Substitutions in an antibody Fv against a histidine kinase domain

The target was a signal transduction histidine kinase dimerisation/phosphoacceptor domain-containing protein from unclassified Acidobacteriota, and its sequence may represent a single domain. The site was a helical surface on which aliphatic side chains lay among acidic and other polar ones.

Target sequence: MAPEAGSRPPQAPPDLGPDLSQAFHRLNNQLGVILANAELLEARLSDDTQRARAGLVVSGALDAISAVQELRRLIVISVPPAR

Starting Fv: VH: EVQLQQSGPELVRPGASMKISCKASGYTFTDYYMNWVKQSHGKNLEWIGLIYAKHNFISYNQKFKGKATLTVDKSSSTAYMELLSLTSEDSAVYYCARQGRPYDPGNAIDYWGQGTTLTVSS VL: QAVVTQESALTTSPGETVTLTCRSSTGAITDPNSVNWVQEKPDHLFTGLIGGNNNRVPGVPARFSGSLIGDKAALTITGAQTEDEAIYFCALDELLIWVFGGGTKLTVL

The predicted pose of the binder on its target:
């Protein structure tokens, strides 16, 4: 069994295949929408509790963006040198 | 008036580290992203990364992971970039640049620092 | 990975309309919110011109406008002036990762 990082997911062709590229595009668009609206809510809500919840959504969206950036990196490099 | 004041030029030896500061004034520092950009020979610009102080968020150009470290001091409205293990390839002018939020005024990279010249020589 | 390509140089005359373009190696630029334009004047004087969704930064003259034309982003200067001689960069934002183009040197003669 491949217990560790040596067991890499299958890689699409060197340029992300059309399906995978489009999936990332859709994911990026949705995360962008979530972030923008959450930032707007955090800036505009007057209630302290609701503002704090909007802030948690902002933090969550930013964390998801980081995860997507890392996932894309891992997929792209899995054909070249190991990471 | 929005201003970004960077620390002065540096002459350093290979292998050293150095930290560039970018003091912001004229706006609420934590409400905006701060970008760092490298300008090499000629006119080439490379984005290094950004930091969003309000949410402790950092995004790096993968090329600069391990080379650059971005931090902020919220109390002094100052952003920092530390460059590690310097080589002659790191000789360049470095900028901080503010980025607006997506809605207001539309994620513009609008105000730039004056630049910090770094020379790495033996 | 992505390479952002701009004309290396363009020449225009005062009063003429000139369009600078910005192309991504990863495909068509379809979202104007991802595009920024920045001006560099001598000595390393950078200012933002156009932010997301083609919004002009406050204080930027109305002769500067952003658009999408075909597969590219474009910066149009309608009625160029001698003070518009500068280097113009586009920058593309992909989920809080920016890529700058190589810059276009605009000469106004």
């Amino acid at each position: 069994m491949a217990p560790e990082a040596g067991s890499r997911p299958p890689q699409a062709p060197p340029d992300l295949g059309p399906d995978l590229s489009q999936a990332f595009h859709r994911l990026n668009n949705q995360l962008g929408v979530i972030l923008a609206n959450a930032e707007l809510l955090e800036a505009r809500l007057s209630d302290d509790t609701q503002r704090a919840r909007a802030g948690l959504v902002v933090s969550g969206a930013l964390d998801a963006i980081s995860a997507v950036q890392e996932l894309r990196r891992l997929i792209v490099i899995s054909v070249p040198p190991a990471r | 008036e929005v201003q970004l004041q960077q620390s002065g030029p540096e002459l350093v030896r290979p292998g050293a580290s150095m930290k560039i500061s970018c003091k912001a004034s004229g706006y609420t520092f934590t409400d905006y992203y701060m970008n760092w950009v490298k300008q090499s020979h000629g006119k080439n610009l490379e984005w290094i990364g950004l930091i969003y102080a309000k949410h402790n968020f950092i995004s790096y150009n993968q090329k600069f992971k391990g080379k650059a470290t971005l931090t902020v001091d919220k109390s002094s409205s100052t952003a920092y970039m530390e460059l590690l293990s310097l080589t002659s390839e790191d000789s360049a002018v470095y900028y901080c640049a503010r980025q607006g939020r997506p809605y207001d005024p539309g994620n513009a990279i609008d105000y730039w620092g004056q630049g910090t010249t770094l020379t790495v020589s033996s | 990975q992505a390479v952002v390509t701009q004309e290396s140089a363009l020449t225009t005359s005062p009063g003429e309309t000139v369009t600078l373009t910005c192309r991504s190696s990863t495909g068509a630029i379809t979202d104007p919110n991802s595009v920024n334009w920045v001006q560099e004047k001598p000595d390393h004087l950078f200012t933002g011109l156009i932010g997301g969704n083609n919004n002009r930064v406050p204080g930027v003259p109305a002769r500067f406008s952003g658009s999408l034309i075909g597969d590219k982003a474009a910066l149009t200067i309608t009625g160029a002036q001698t003070e518009d001689e500068a280097i113009y960069f586009c920058a593309l934002d992909e989920l809080l990762i920016w890529v700058f183009g190589g810059g276009t040197k605009l000469t106004v003669l």

Residues were numbered sequentially along each chain; those marked heavy or light belong to the antibody, and all others to the target. Every structure and every effect on binding was computed, not measured.

In the starting model, heavy Y33 and heavy Y52 hydrogen-bonded to target E39, while heavy Y52, heavy H55 and heavy F57 gathered around target L62. Heavy CDR3 rested on target A36, E39 and L40, and light CDR3 reached target N28, L31, I65, Q69 and R72. Each mutant was made from, and compared with, the best design so far, called the template.

(1) Heavy Y52K + heavy F57L was predicted to be strongly deleterious. Both original rings had lain against target L62, and the tyrosine had also hydrogen-bonded to E39. The mutant could not be placed reliably on the target. Although lysine can pair with glutamate and leucine is hydrophobic, together they were apparently poor replacements for the broad aromatic faces.

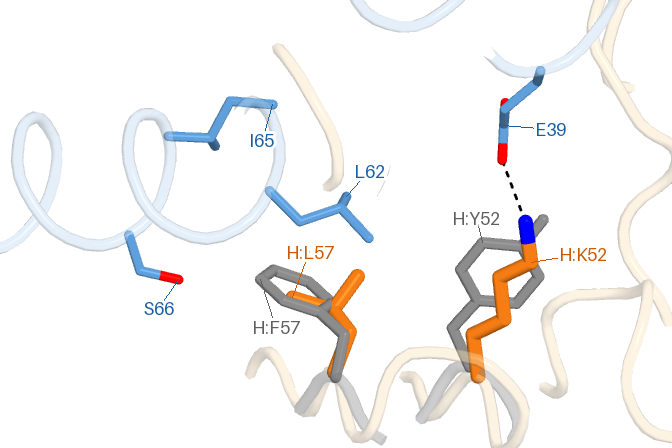
Heavy Y52K + heavy F57L near target E39, L62, I65 and S66, with old side chains in gray, new ones in orange and target residues in blue. Here and below, any dashes link polar atoms that lie close in one sampled model; a bond that most other predictions lack is treated as absent in the text.

(2) Heavy Y103F + light P32D came out ahead in the prediction and became the template. The tyrosine had touched target L40, whereas the phenylalanine, lacking the hydroxyl, lay against E39, L40 and A43. Light P32 had made no lasting contact, but the aspartate hydrogen-bonded to the polar target residue N29. Either the wider packing or the new bond could have contributed.

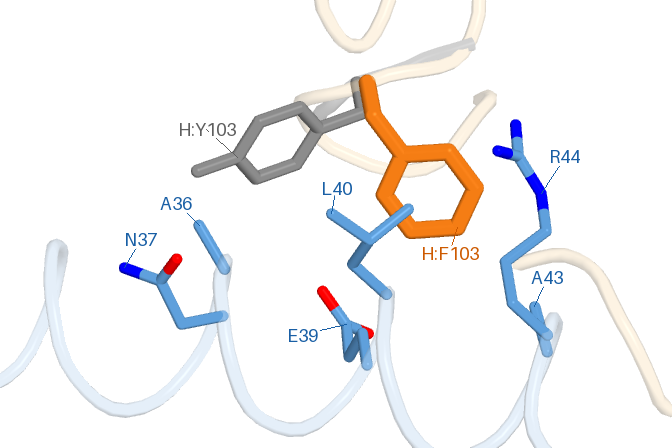
Heavy Y103F beside target E39, L40 and A43.

(3) Heavy F57L + heavy R101P was predicted to destabilize the complex severely. In the template, the phenylalanine had covered target L62 and the arginine had leaned on E39. No dependable arrangement emerged for the mutant. Proline removed a positive charge beside an acid and may have distorted heavy CDR3, but the loss of the ring was an equally plausible cause.

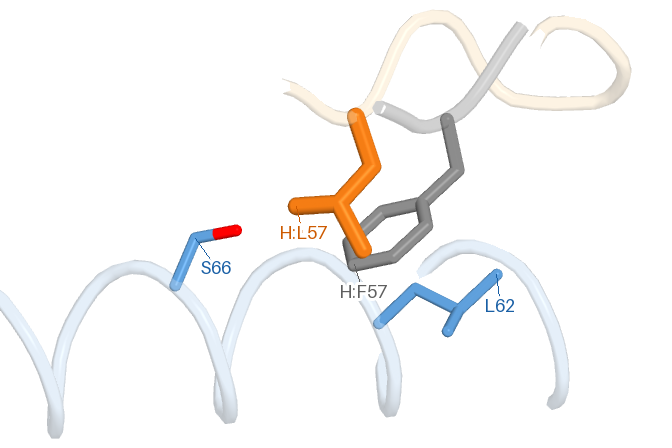
Heavy F57L with target L62 and S66.

(4) Heavy S59G + light L95P came out far behind in the prediction. The serine had only grazed target Q69, whereas the leucine had fitted against N28 and I65 and hydrogen-bonded to Q69 through its backbone. The mutant's binding geometry was uncertain. Proline restricts the backbone and lacks an amide hydrogen, making it the likelier culprit, although glycine could have loosened heavy CDR2.

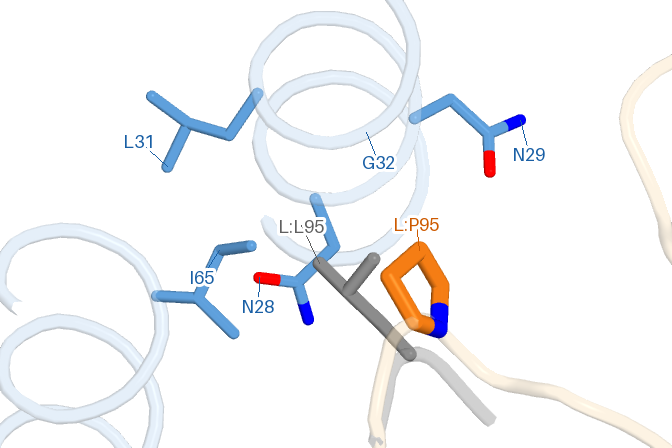
Light L95P among target N28, L31 and I65.

(5) Heavy Y33E + heavy F57R was predicted to be very harmful. The tyrosine had hydrogen-bonded to target E39 and the phenylalanine had met L62; the new contacts could not be established. Both replacements seemed chemically mismatched, since one brought an acid toward another acid and the other brought a charge to a hydrophobic patch.

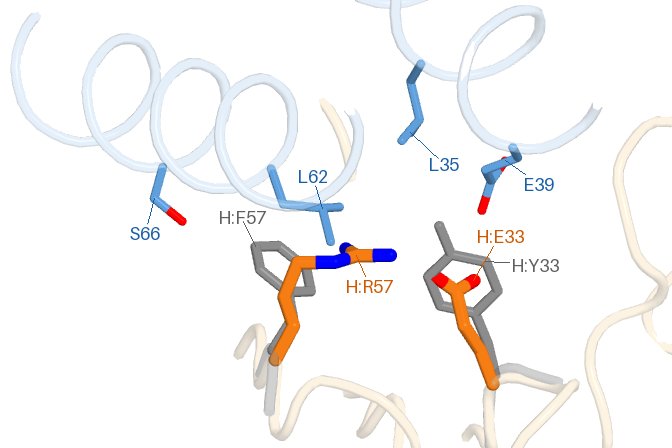
Heavy F57R + heavy Y33E, superimposed on the template's pose, with target L35, E39, L62 and S66.

(6) Heavy H55F + heavy R101N fell well behind the template in the prediction. Phenylalanine preserved the histidine's packing against target G55, V58 and L62, but could not reproduce its hydrogen bonds to E42 and S59. Asparagine gave up the arginine's contact with E39. The antibody shifted and gained interactions, including a salt bridge from heavy K54 to target E42, without making up the deficit. This suggested that a ring alone was insufficient at heavy 55, though the arginine's loss may also have mattered.

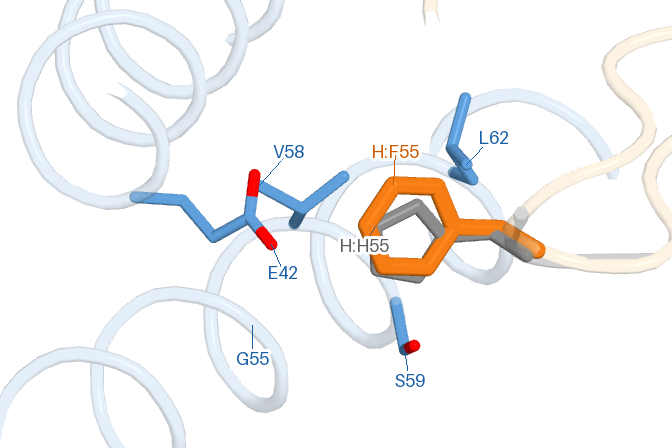
Heavy H55F facing target E42, G55, V58, S59 and L62.

(7) For heavy H55N + light I97K, the predicted effect was highly deleterious. The histidine had combined hydrogen bonding with packing, and the isoleucine had rested on target Q69. With no trustworthy model of the mutant complex, the cause remained conjectural: asparagine offered polar groups without a ring, and lysine replaced a compact hydrophobic group with a flexible, charged one.

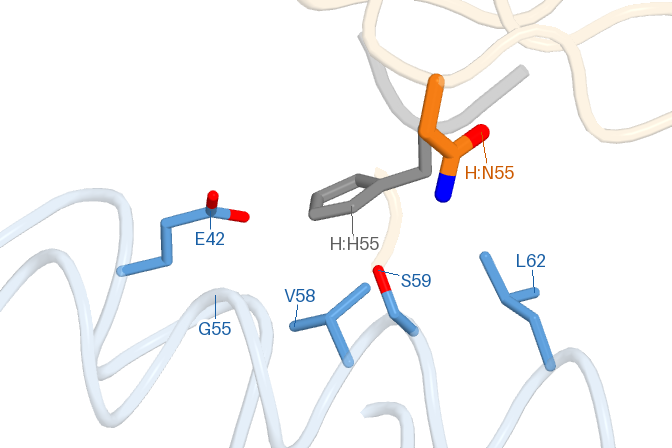
Heavy H55N, overlaid on the template's pose, with target E42, V58, S59 and L62.

(8) Heavy Y52G + light L95F was predicted to be harmful. Glycine lost the tyrosine's hold on target E39 and L62, while phenylalanine kept the leucine's contact with N28 but not those with I65 and Q69. As the antibody moved, heavy F103 left E39 and met G32, L35 and I65, and heavy H55 parted from L62. Removing bulk in one place and adding it in another apparently disturbed the whole fit.

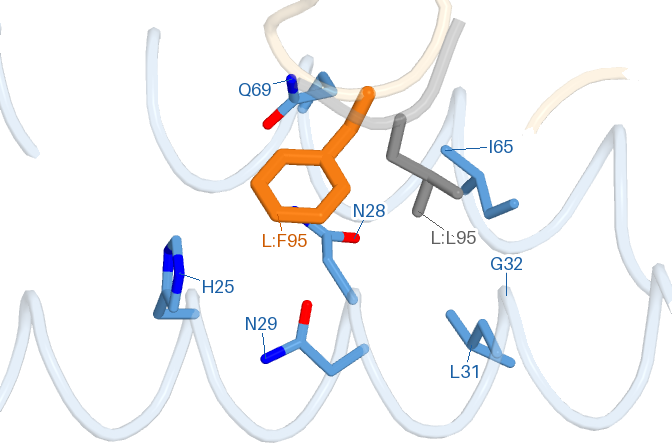
Light L95F near target N28, I65 and Q69.

(9) Heavy H55Y + heavy F57L was predicted to destabilize the complex greatly. Both original residues had touched target L62, and the histidine had also bonded to E42 and S59. The mutant found no convincing orientation. Tyrosine may have been too long for the histidine's niche. Every mutant containing heavy F57L had fared very badly, although none tested it alone.

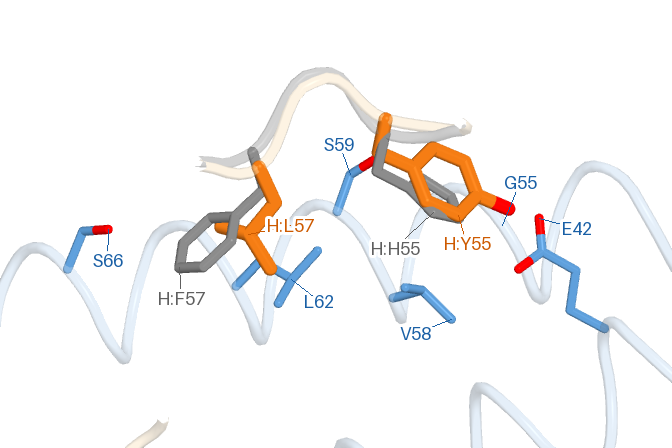
Heavy H55Y + heavy F57L, placed in the template's pose, with target E42, S59, L62 and S66.

(10) Heavy S59Y + light L96F came out behind in the prediction. Both original side chains had merely brushed the target. The tyrosine now packed against target S66 and Q69, the phenylalanine against L35, L62 and I65, and heavy Y52 and heavy P102 gained packing as well. These added contacts did not explain the decline, and showed that a fuller interface need not be favored.

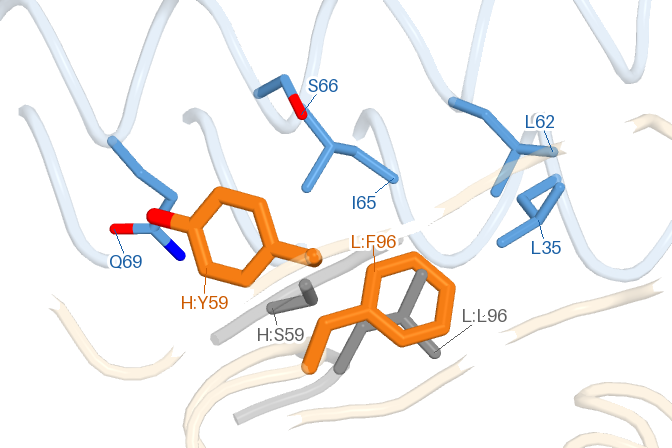
Light L96F + heavy S59Y alongside target L35, L62, I65, S66 and Q69.

(11) Heavy Y33T + heavy Y52H was predicted to be severely harmful. It removed both tyrosines that had hydrogen-bonded to target E39, and its position on the target was left unresolved. Threonine and histidine can donate hydrogen bonds too, but these shorter side chains probably could not reach the carboxylate in the same way.

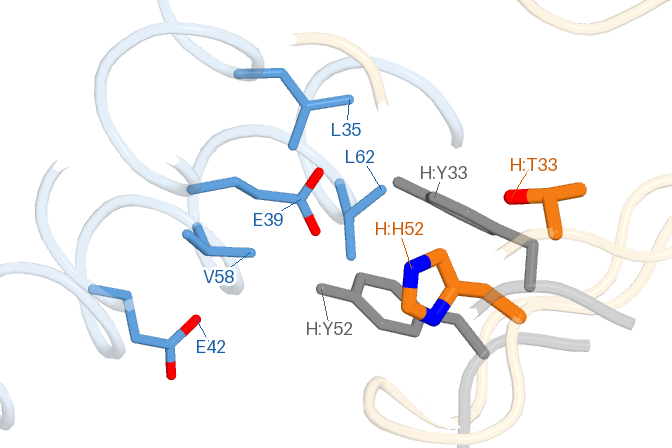
Heavy Y52H + heavy Y33T around target L35, E39 and L62.

(12) Heavy F103Y + light D32Y was predicted to be roughly neutral, and the template was retained. The restored heavy tyrosine touched target L40 and A43 but not E39. The light tyrosine traded the aspartate's hydrogen bond for packing that spanned N29 and V33. Either ring thus seemed acceptable at heavy 103, unless opposing effects had cancelled.

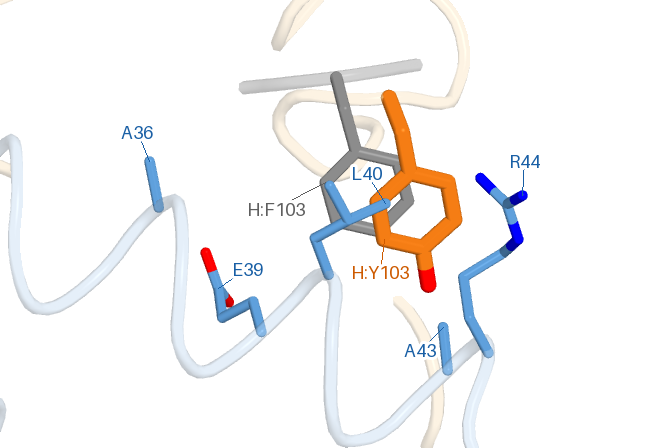
Heavy F103Y next to target E39, L40 and A43.

(13) Heavy and light CDR3 were unchanged from the template except for light L95E + light L96G, a mutant that trailed far behind in the prediction. Light L95 had lain against target N28 and I65, and light L96 had skimmed L35, L62 and I65. No new contacts could be assigned with confidence. An acid and a residue without a side chain presumably left this largely nonpolar surface poorly covered.

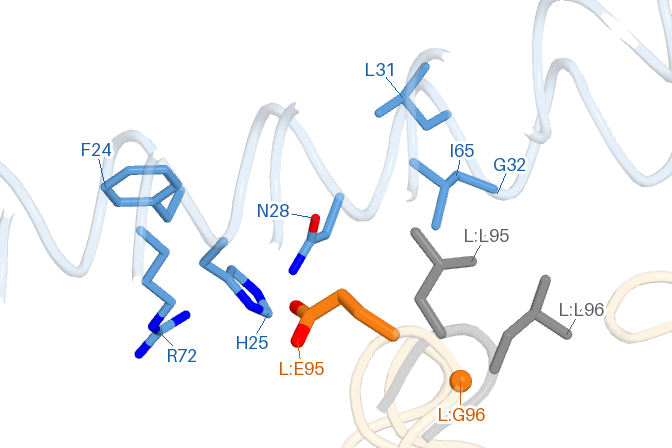
Light L95E + light L96G, mapped onto the template's pose, with target N28, L31, I65 and R72.

(14) Heavy A108F + light D32G was predicted to be harmless but brought no clear gain, so it was not kept. Neither residue at heavy 108 engaged the target steadily. Glycine lost the aspartate's hydrogen bond to target N29 and retained only a glancing contact, which suggested that this bond was dispensable.

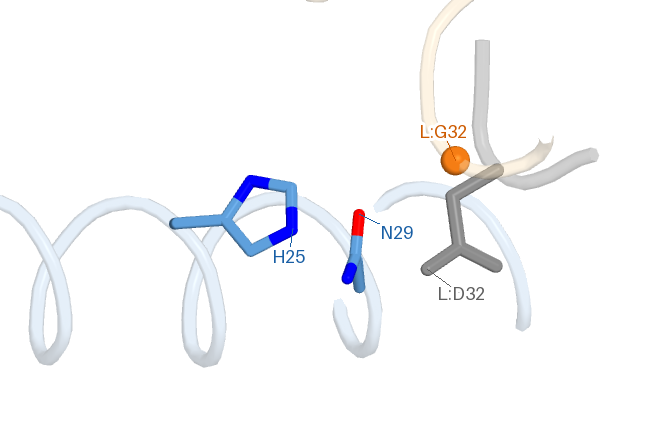
Light D32G with target H25 and N29.

(15) Heavy G100L + light N33D was predicted to be beneficial and became the template. Neither original residue had made steady contact with the target, nor did the new leucine, and the aspartate only just reached target H25. The contacts therefore did not account for the gain. Leucine might have stiffened heavy CDR3, or the acid might have suited the nearby histidine, but the two effects were not separated.

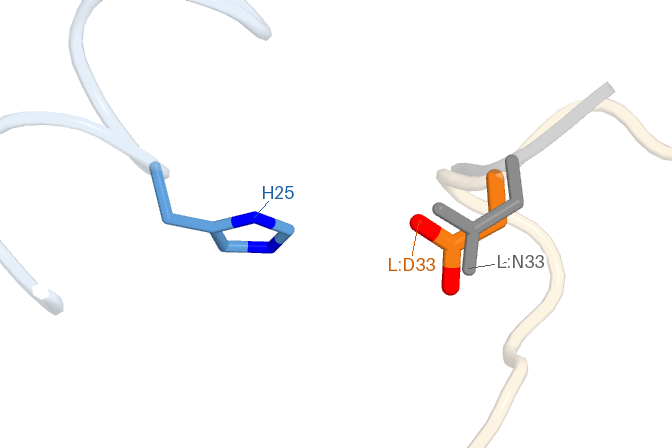
Light N33D beside target H25.

(16) Heavy S59Y + light L96Y was predicted to destabilize the complex. In place of marginal contacts, heavy Y59 lay against target I65, S66 and Q69, while light Y96 met N28 and I65 and hydrogen-bonded to the backbone of N28 and G32. The antibody shifted, however, separating heavy P102 from A36, heavy F103 from L40 and light L95 from I65. As in mutant 10, paired aromatic residues were disfavored here, perhaps because their bulk compromised the existing fit.

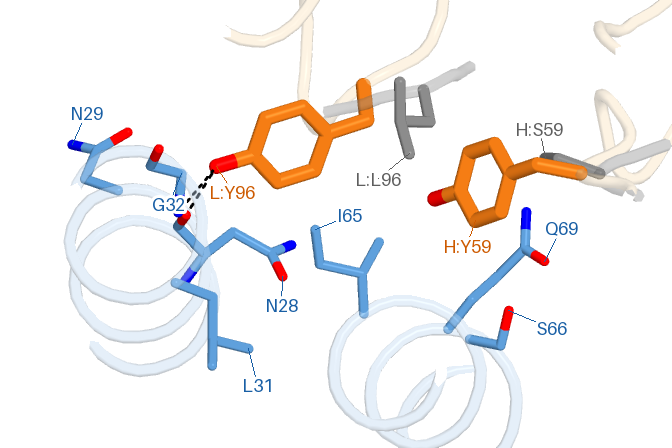
Light L96Y + heavy S59Y near target N28, G32, I65, S66 and Q69.

The best design overall was mutant 15, which carried heavy G100L + heavy Y103F + light P32D + light N33D. It came out ahead of the starting Fv in the prediction, and its interface was modelled with moderate confidence.

Final Fv: VH: EVQLQQSGPELVRPGASMKISCKASGYTFTDYYMNWVKQSHGKNLEWIGLIYAKHNFISYNQKFKGKATLTVDKSSSTAYMELLSLTSEDSAVYYCARQLRPFDPGNAIDYWGQGTTLTVSS VL: QAVVTQESALTTSPGETVTLTCRSSTGAITDDDSVNWVQEKPDHLFTGLIGGNNNRVPGVPARFSGSLIGDKAALTITGAQTEDEAIYFCALDELLIWVFGGGTKLTVL

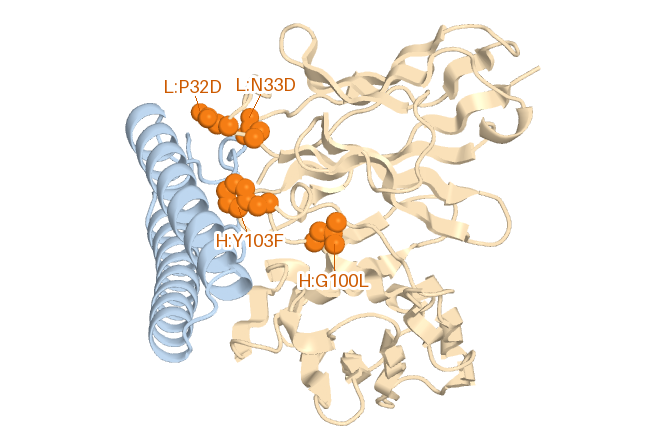
The whole final complex, with the target in pale blue, the antibody in pale orange and side chains that differ from the start as orange spheres.

The predictions favored an antibody that met target E39 with the hydroxyls of heavy Y33 and heavy Y52, and covered target L62 with the rings of heavy Y52, heavy H55 and heavy F57. Histidine appeared to suit heavy 55 because it could both pack and hydrogen-bond to target E42 and S59. Heavy P102 and an aromatic residue at heavy 103 covered target A36 and L40. Aliphatic residues completed the interface, with light L95 against target N28 and I65, its backbone bonded to Q69, and light I97 against Q69.

Because substitutions came in pairs, these individual preferences remained inferences. The predictions disfavored shrinking or charging the central aromatic residues, replacing heavy H55 or light L95, and enlarging heavy 59 and light 96 together. Light 32 tolerated varied side chains. The predicted gains came from leaving the core intact while pairing a more hydrophobic residue in heavy CDR3 with an aspartate in light CDR1.